The target is the bacterial regulatory protein RecX.

Target sequence: MENDLIPLLNIAFFYLKFRPRTIKETREHLYKKVKTTHWSHEAVDKIIDHLIELKFLDDKVFIDFLVRSRTATKVKGVFAIKQELNRFGIDKELVDKYFANTEINEEKLAKKALTRRWEIIKTLPKQKRFEKALSLLQRRGFNFEISRKTIKKFEEKNDII

Starting binder sequence: MKFKNFKDVDLNNVEEIKALLKELAEEGGSDALLMKRMLKQDDKTIIKSAKVLYEVFEEEFKKQ

This is the structural model for those sequences.
Amino acid sequence: MENDLIPLLNIAFFYLKFRPRTIKETREHLYKKVKTTHWSHEAVDKIIDHLIELKFLDDKVFIDFLVRSRTATKVKGVFAIKQELNRFGIDKELVDKYFANTEINEEKLAKKALTRRWEIIKTLPKQKRFEKALSLLQRRGFNFEISRKTIKKFEEKNDII
Amino acid sequence: MKFKNFKDVDLNNVEEIKALLKELAEEGGSDALLMKRMLKQDDKTIIKSAKVLYEVFEEEFKKQ
Repeated sequence: MENDLIPLLNIAFFYLKFRPRTIKETREHLYKKVKTTHWSHEAVDKIIDHLIELKFLDDKVFIDFLVRSRTATKVKGVFAIKQELNRFGIDKELVDKYFANTEINEEKLAKKALTRRWEIIKTLPKQKRFEKALSLLQRRGFNFEISRKTIKKFEEKNDII
Repeated sequence: MKFKNFKDVDLNNVEEIKALLKELAEEGGSDALLMKRMLKQDDKTIIKSAKVLYEVFEEEFKKQ
């Protein structure tokens, strides 16, 4: 590693220590960081290549990180997860390969997402409940069929006394 | 162990490097996530990464 690039590499490590980052995200961050410095975009690209070689940047690791987050805590449907990965600049082929080898139960995820809000939603008139629940699930990236099926199951539990 | 303990580790001995990385990851400091990432790599990559981190941390010590 060239001695001139060591301070830039340190800036990159500071950015990377908080969570996994994509190659695109990191490159764009470093481009912004060097605007008022002696370093060029070429220097940034050299740092990016080095970080990839050392496995500190790996878009496969980021995909796994994001999917685990969006299926555990910030629950979203597969469509929304794929859109989010695309916005982070991850190649579609890599995303498709990940999901081809990973089983995701979207019905279970939709149930999980709705459970968090159901106690409030169930106090509404029946038509309002469906509209609120559907809006929630669609904003989270669940298609209409999965959303409707999930809501019906929650409403069936409400109708049993 | 702390970052300056890279000075005391044989940077060509991957088992010594791994022992240090495990200790740093378990301490839960600000660099714990990077240490955990390094531990998941193959031995050749771990050695290269340790040498790079040593260079970066040595430069930071000189500036203090």

Every structure and ranking here reflects how a computational model sees the interface, and none is a laboratory measurement.

The first round introduces D31L and Q41S into the starting design, and the variant ranks far lower. Binder position 31, in helix 2, only grazes target Lys17 as either aspartate or leucine. In the following loop, Gln41 rests against target Lys55, whereas the shorter serine merely brushes Leu54 and Phe56, and the binder shifts on the target. The starting design remains the running best.

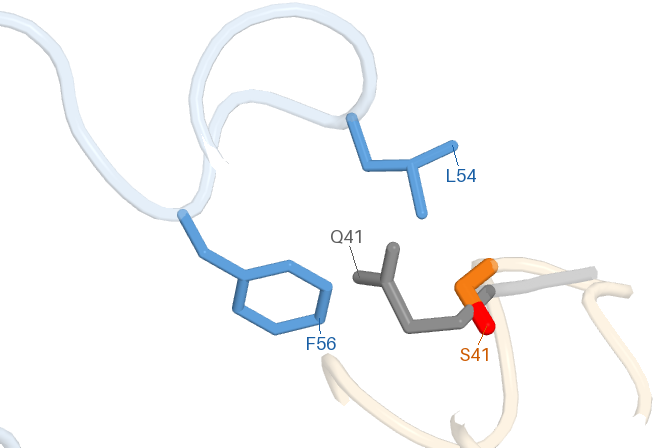
Q41S near target Leu54 and Phe56, with the old binder laid onto the new pose; in the close-ups the old side chain is gray, the new one orange and target residues blue. Throughout, dashed lines are the polar contacts of just the one model drawn; a bond that most other predictions lack is treated as absent in the text.

Round 2 pairs S30A with D31E and ranks lower. The binder's loop residue 30 still lies against target Lys17 as alanine, and the longer acid at 31 gets no firmer hold on that lysine. Elsewhere, binder Arg37 gains packing on target Phe56, while binder Glu60 loses its hydrogen bond to target Asn10. The small local changes do not readily explain the decline.

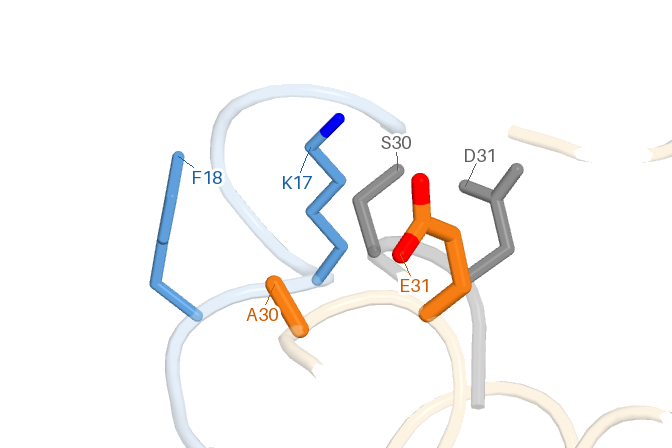
S30A and D31E with target Lys17 and Phe18.

With R37K and V56S, round 3 ranks far lower. The model can no longer place the binder reliably, so only the old contacts can be read. Binder Arg37, in helix 2, hydrogen-bonds to the backbone of target Lys55 and Phe56, and binder Val56, in helix 3, nestles among target Ile6, Leu9, Asn10 and Phe13. A small polar serine seems a poor match for that largely nonpolar patch, although the lysine may also contribute.

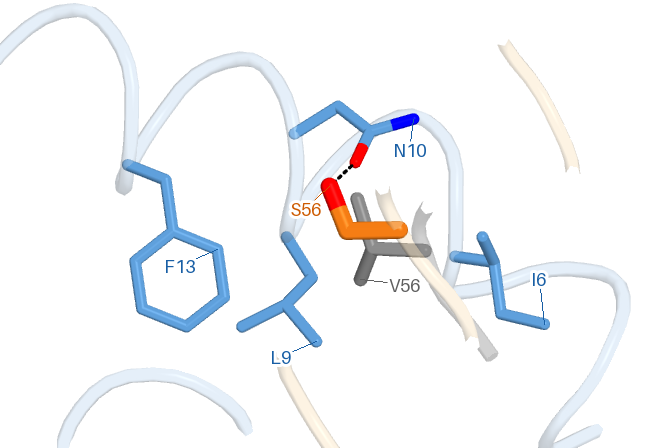
V56S with target Ile6, Leu9, Asn10 and Phe13.

Round 4 tries L33N and R37Y, which together rank far lower. Again no dependable binding arrangement emerges. Asparagine replaces the nonpolar helix 2 side chain that lies against target Phe18, and tyrosine puts a rigid ring where a flexible arginine reaches the target backbone. Either could be responsible.

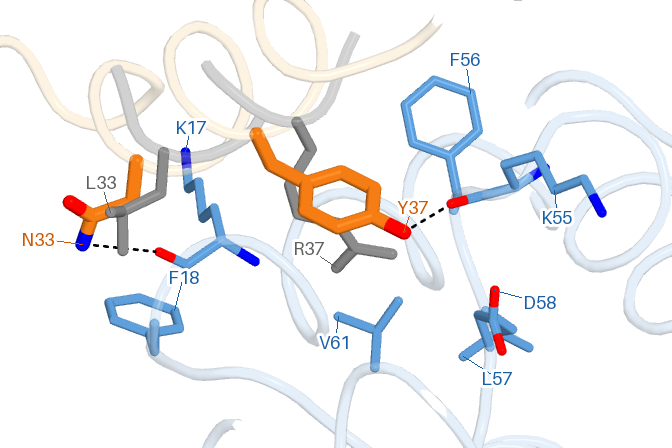
R37Y and L33N with target Lys17, Phe18, Lys55, Phe56, Leu57, Asp58 and Val61.

In round 5, D31L and Q41G rank about level with the running best, which is retained. Binder Leu31 now settles against target Lys17, while Gly41 hardly reaches target Lys55. In helix 3, binder Ser49, Glu55 and Phe57 gain packing, but binder Ser30 and Glu59 lose theirs and the Glu60 hydrogen bond disappears. This variant differs from that of round 1 only at position 41, so in this setting glycine is tolerated much better than serine, perhaps because it allows the loop more backbone freedom.

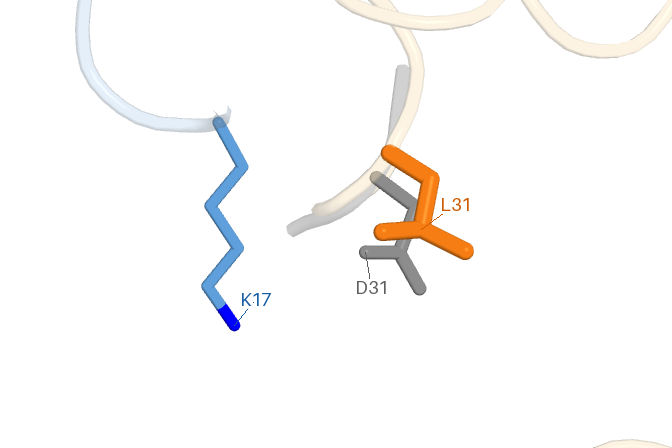
D31L with target Lys17.

The substitutions of round 6, L33K and Q41L, rank far lower. Binder Leu41 keeps the contact with target Lys55, but Lys33 only skims target Lys17 and Phe18, where leucine sat against the aromatic ring. Binder Ser30, Leu34 and Arg37 also lose contacts. A positive charge beside the target's Lys17 and Arg19 plausibly unsettles helix 2, though its effect cannot be separated from that of Q41L.

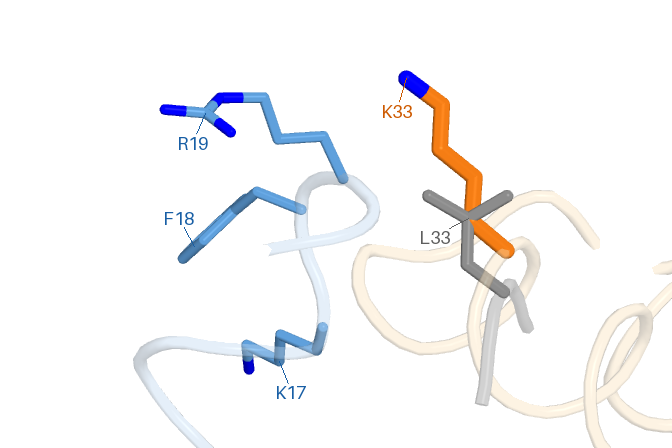
L33K with target Lys17, Phe18 and Arg19.

Round 7 makes E55R and E59A in helix 3, and the design ranks higher. Binder Glu55 has little contact with target Met1 and Ile6. Arginine lies against both and hydrogen-bonds to the Met1 backbone and to Asn3, a role suited to its long aliphatic stem and hydrogen-donating tip. Binder Ala59 gives up most of the glutamate's contact with Ile6. The new bonds make Arg55 the likelier source of the gain, but both substitutions are carried forward in the new running best.

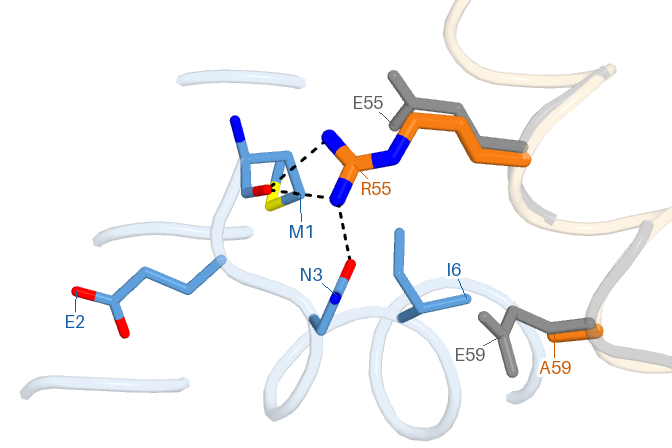
E55R and E59A with target Met1, Glu2, Asn3 and Ile6.

Y54S and R55E, in round 8, rank lower. Binder position 54 has no lasting contact with the target as either tyrosine or serine. Restoring glutamate at 55 removes the hydrogen bonds and leaves only a glancing touch on target Met1 and Ile6. This supports a role for the arginine, although losing the tyrosine might also affect the binder's own fold.

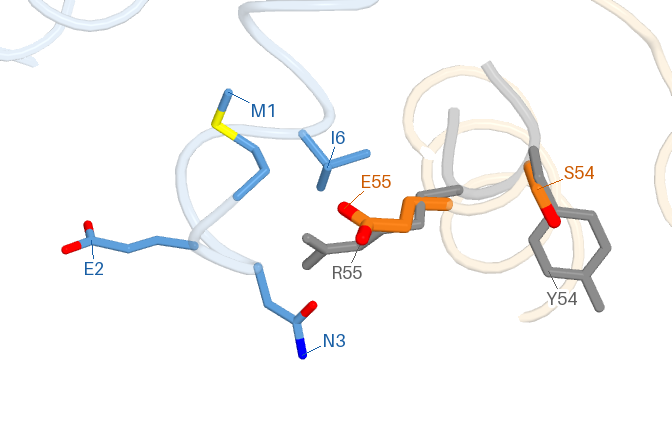
R55E and Y54S with target Met1, Glu2, Asn3 and Ile6.

Round 9 combines T45M with R55F and ranks far lower. In helix 3, binder Met45 contacts target Leu54 just as threonine does. Phe55 still meets target Ile6 but cannot hydrogen-bond to Met1 or Asn3, and binder Val52 loses contact with target Leu9. Taken with the glutamate result, this suggests that position 55 needs hydrogen-bond donors as well as bulk.

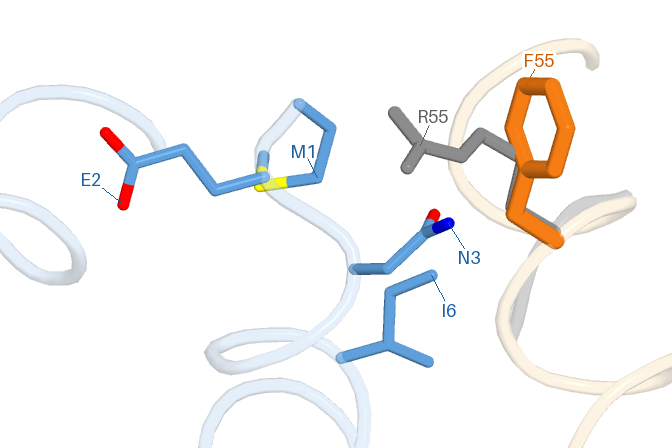
R55F with target Met1, Glu2, Asn3 and Ile6.

For round 10 the substitutions are L33A and L34R, and the ranking is far lower. In the running best, binder Leu33 touches target Phe18 and Arg19, and Leu34 sits among target Phe13, Leu16, Lys17 and Phe56. Alanine makes no persistent contact, and arginine retains only Phe56. Binder Ser30 also loses a hydrogen bond to Lys17. Stripping both leucines from helix 2 probably costs far more than binder Lys48 recovers by newly meeting target Leu54.

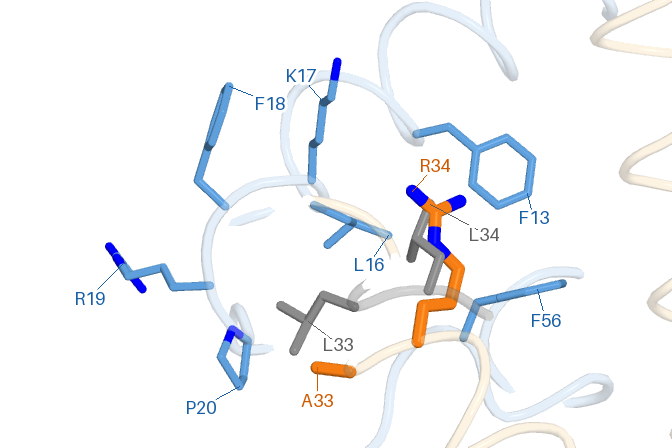
L34R and L33A with target Phe13, Leu16, Lys17, Phe18, Arg19, Pro20 and Phe56.

Round 11, with M38Y and K48Q, ranks far lower. The binder's position on the target becomes uncertain. Before the change, binder Met38 in helix 2 leans on target Phe56, and Lys48 in helix 3 forms a salt bridge with target Glu53. Tyrosine may be too bulky and rigid for the first site, and neutral glutamine cannot supply the charge for the second.

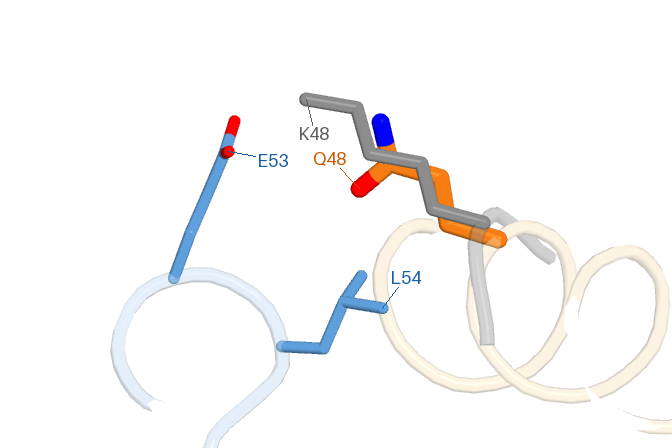
K48Q with target Glu53 and Leu54.

K48F and V56Y make up round 12, which ranks far lower. No trustworthy complex is predicted. The binder again loses the charge that pairs with target Glu53, while a large ring replaces the compact valine facing target Leu9, Asn10 and Phe13. Both serine and tyrosine at binder position 56 thus accompany a loss of defined binding geometry, which hints at a snug nonpolar site, though neither is tested alone.

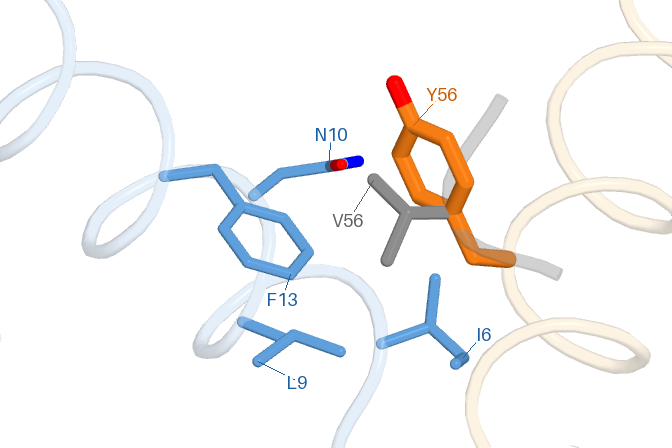
V56Y with target Ile6, Leu9, Asn10 and Phe13.

Round 13 brings in R37I and L53F and ranks higher. Binder Ile37 gives up the arginine's hydrogen bonds to the target backbone but keeps its packing on Phe56, so those bonds appear dispensable here. In helix 3, binder Phe53 takes over the leucine's contact with target Phe13, offering one aromatic ring to another. Binder Ser49, Val56 and Phe57 gain contacts with target Leu54, Ile6 and Asn10, respectively, while the Ser30 hydrogen bond and the contact of Val52 with target Leu9 are lost. A better nonpolar fit is a reasonable explanation, but the credit cannot be divided. Both substitutions join Arg55 and Ala59 in the running best.

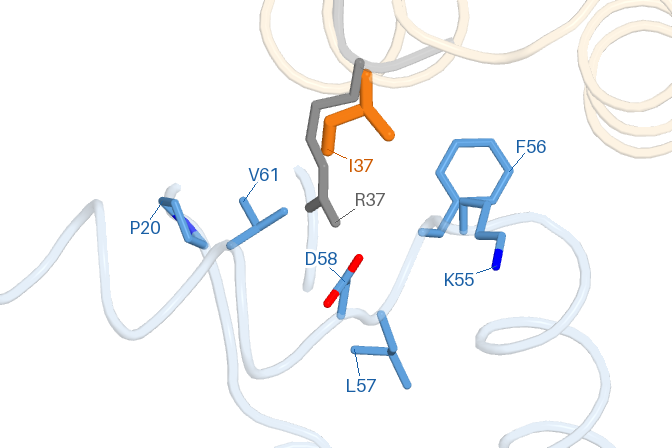
R37I with target Pro20, Lys55, Phe56, Leu57, Asp58 and Val61.

In round 14, S49W and V52S rank far lower. The model finds no convincing placement for the variant. In the running best these helix 3 residues lie close against the target, Ser49 on Leu54 and Phe56, and Val52 on Phe13 and Leu54. Tryptophan probably overfills the first space, while serine removes nonpolar surface from the second.

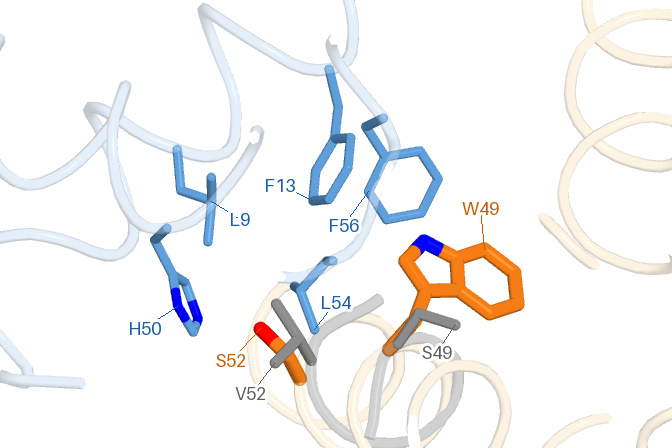
V52S and S49W, with the variant laid onto the earlier design's pose, beside target Leu9, Phe13, His50, Leu54 and Phe56.

Round 15 substitutes L33V and M38V, and the result ranks far lower. Although both positions stay nonpolar, the predicted complex is unreliable. Valine may be too short to reach target Arg19 as binder Leu33 does, or target Phe56 as Met38 does. Its branching near the backbone is also less favorable in a helix and could weaken helix 2.

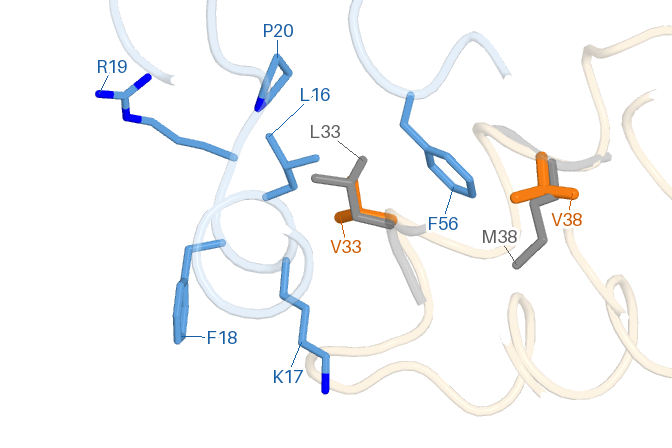
L33V and M38V, with the variant laid onto the earlier design's pose, beside target Leu16, Lys17, Phe18, Arg19, Pro20 and Phe56.

The pair in round 16, S30T and L34R, ranks far lower. The binder has no well-defined position. Its Ser30 is by now only marginally in touch with target Lys17, whereas Leu34 still fills the patch formed by target Phe13, Leu16, Lys17 and Phe56. L34R has now accompanied a steep fall with two different partners, suggesting that this mostly nonpolar site accepts a charged side chain poorly.

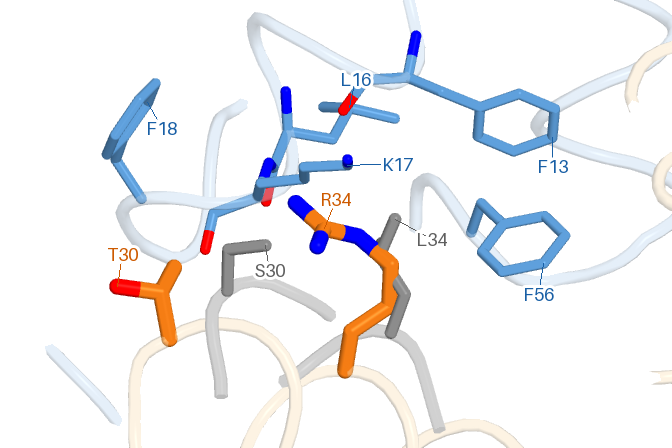
L34R and S30T, with the variant laid onto the earlier design's pose, beside target Phe13, Leu16, Lys17, Phe18 and Phe56.

Round 17 tests S30A with Q41K and ranks lower. Binder Ala30 stays at the fringe of target Lys17, while Lys41 keeps the contact with target Lys55 and adds a hydrogen bond to the Leu54 backbone. Binder Leu33 and Glu60 also gain contacts, but Ser49 loses target Leu54, and Phe57 loses target Asn10 and Phe13. The loss of helix 3 packing may outweigh these gains. S30A, also present in round 2, could itself carry a cost.

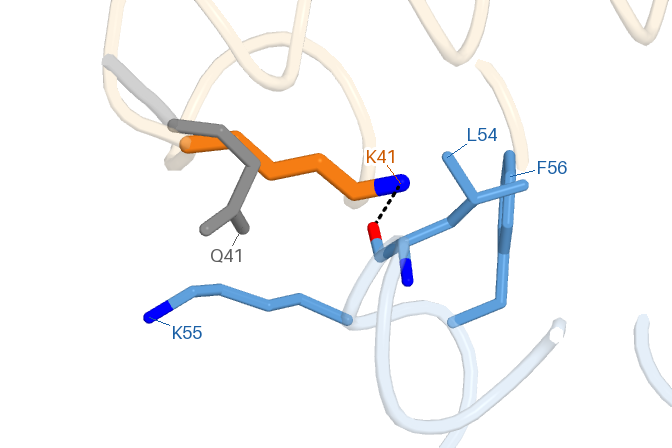
Q41K with target Leu54, Lys55 and Phe56.

With D31E and L33W, round 18 ranks far lower. Binder Asp31 forms a salt bridge with target Lys17 in the running best, and glutamate, despite its equal charge, scarcely meets that lysine. Binder Trp33 spreads over target Leu16, Arg19 and Pro20 and hydrogen-bonds to the Leu16 backbone. However, binder Leu34 loses target Phe13 and Leu16, and Ile37 trades target Phe56 for Val61. The large ring seems to gain contacts at the edge by displacing helix 2 from the center, a cost that binder Phe53 newly touching Phe56 does not offset.

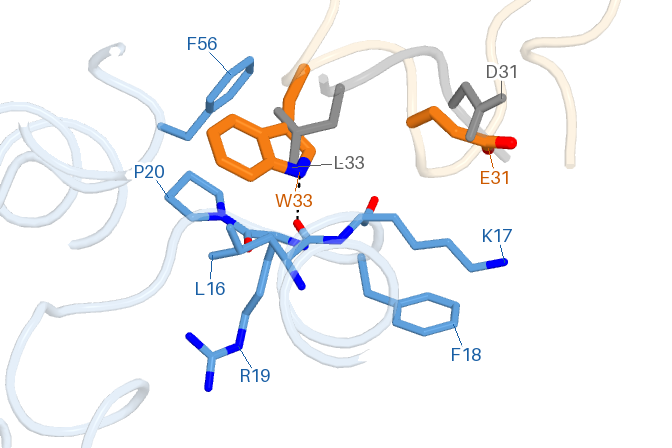
L33W and D31E with target Leu16, Lys17, Phe18, Arg19, Pro20 and Phe56.

Round 19 applies M38L and T45R, and the variant ranks lower. Binder Leu38 keeps little of the methionine's contact with target Phe56. Binder Arg45 retains target Leu54 and hydrogen-bonds to the Glu53 backbone, but it also brings a positive charge against target Lys55. Binder Ser49 and Val52 come away from Leu54 and the Asp31 salt bridge breaks, although Ser30, Leu33 and Lys48 gain contacts. Repulsion and looser central packing are both plausible causes.

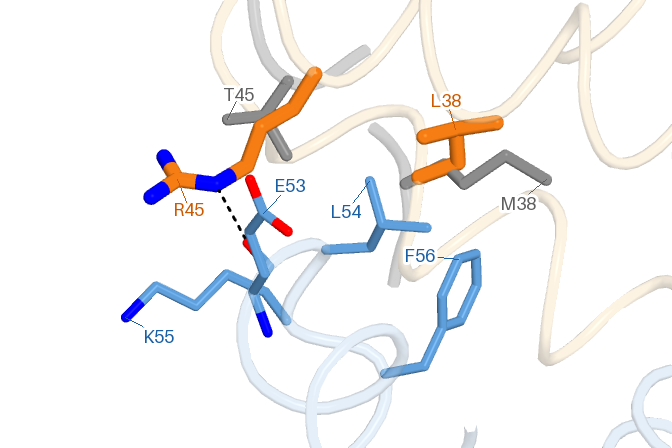
T45R and M38L with target Glu53, Leu54, Lys55 and Phe56.

The best design overall is therefore that of round 13, carrying R37I, L53F, E55R and E59A. It ranks far higher than the starting design, and its interface is predicted with confidence.

Final binder sequence: MKFKNFKDVDLNNVEEIKALLKELAEEGGSDALLMKIMLKQDDKTIIKSAKVFYRVFEAEFKKQ

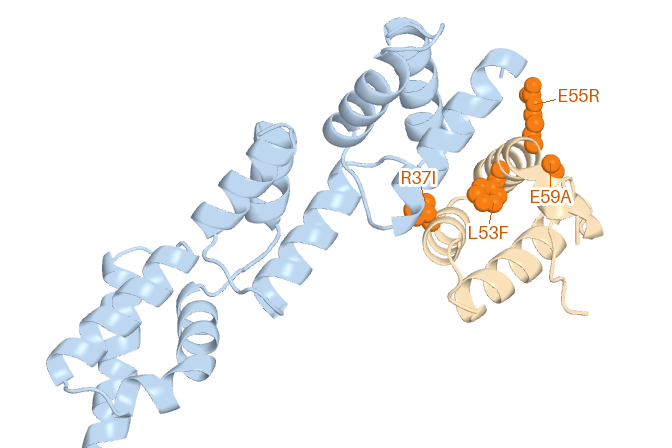
The whole final complex, with the target pale blue, the binder pale orange and the side chains that differ from the start as orange spheres.

The predictions favor a binder that closely covers the nonpolar surface around RecX Phe13, Leu54 and Phe56. On binder helix 2, this means leucine at 34, a nonpolar residue such as isoleucine at 37 and flexible methionine at 38, with leucine at 33 along the edge. On helix 3, it means small residues at 45 and 49, compact valines at 52 and 56, and phenylalanines at 53 and 57 against target Phe13. The favored polar contacts lie at the margins, where binder Arg55 hydrogen-bonds to target Met1 and Asn3 and binder Asp31 pairs with target Lys17. Binder Lys48, near target Glu53, also seems worth keeping.

The predictions disfavor charge at binder position 34, large rings at 33, 38, 49 and 56, serine in place of the central valines, and added positive charge beside the target's lysines. Because substitutions are tested in pairs, these preferences are inferences, but they repeatedly suggest that an extra hydrogen bond or edge contact does not compensate for disturbed central packing.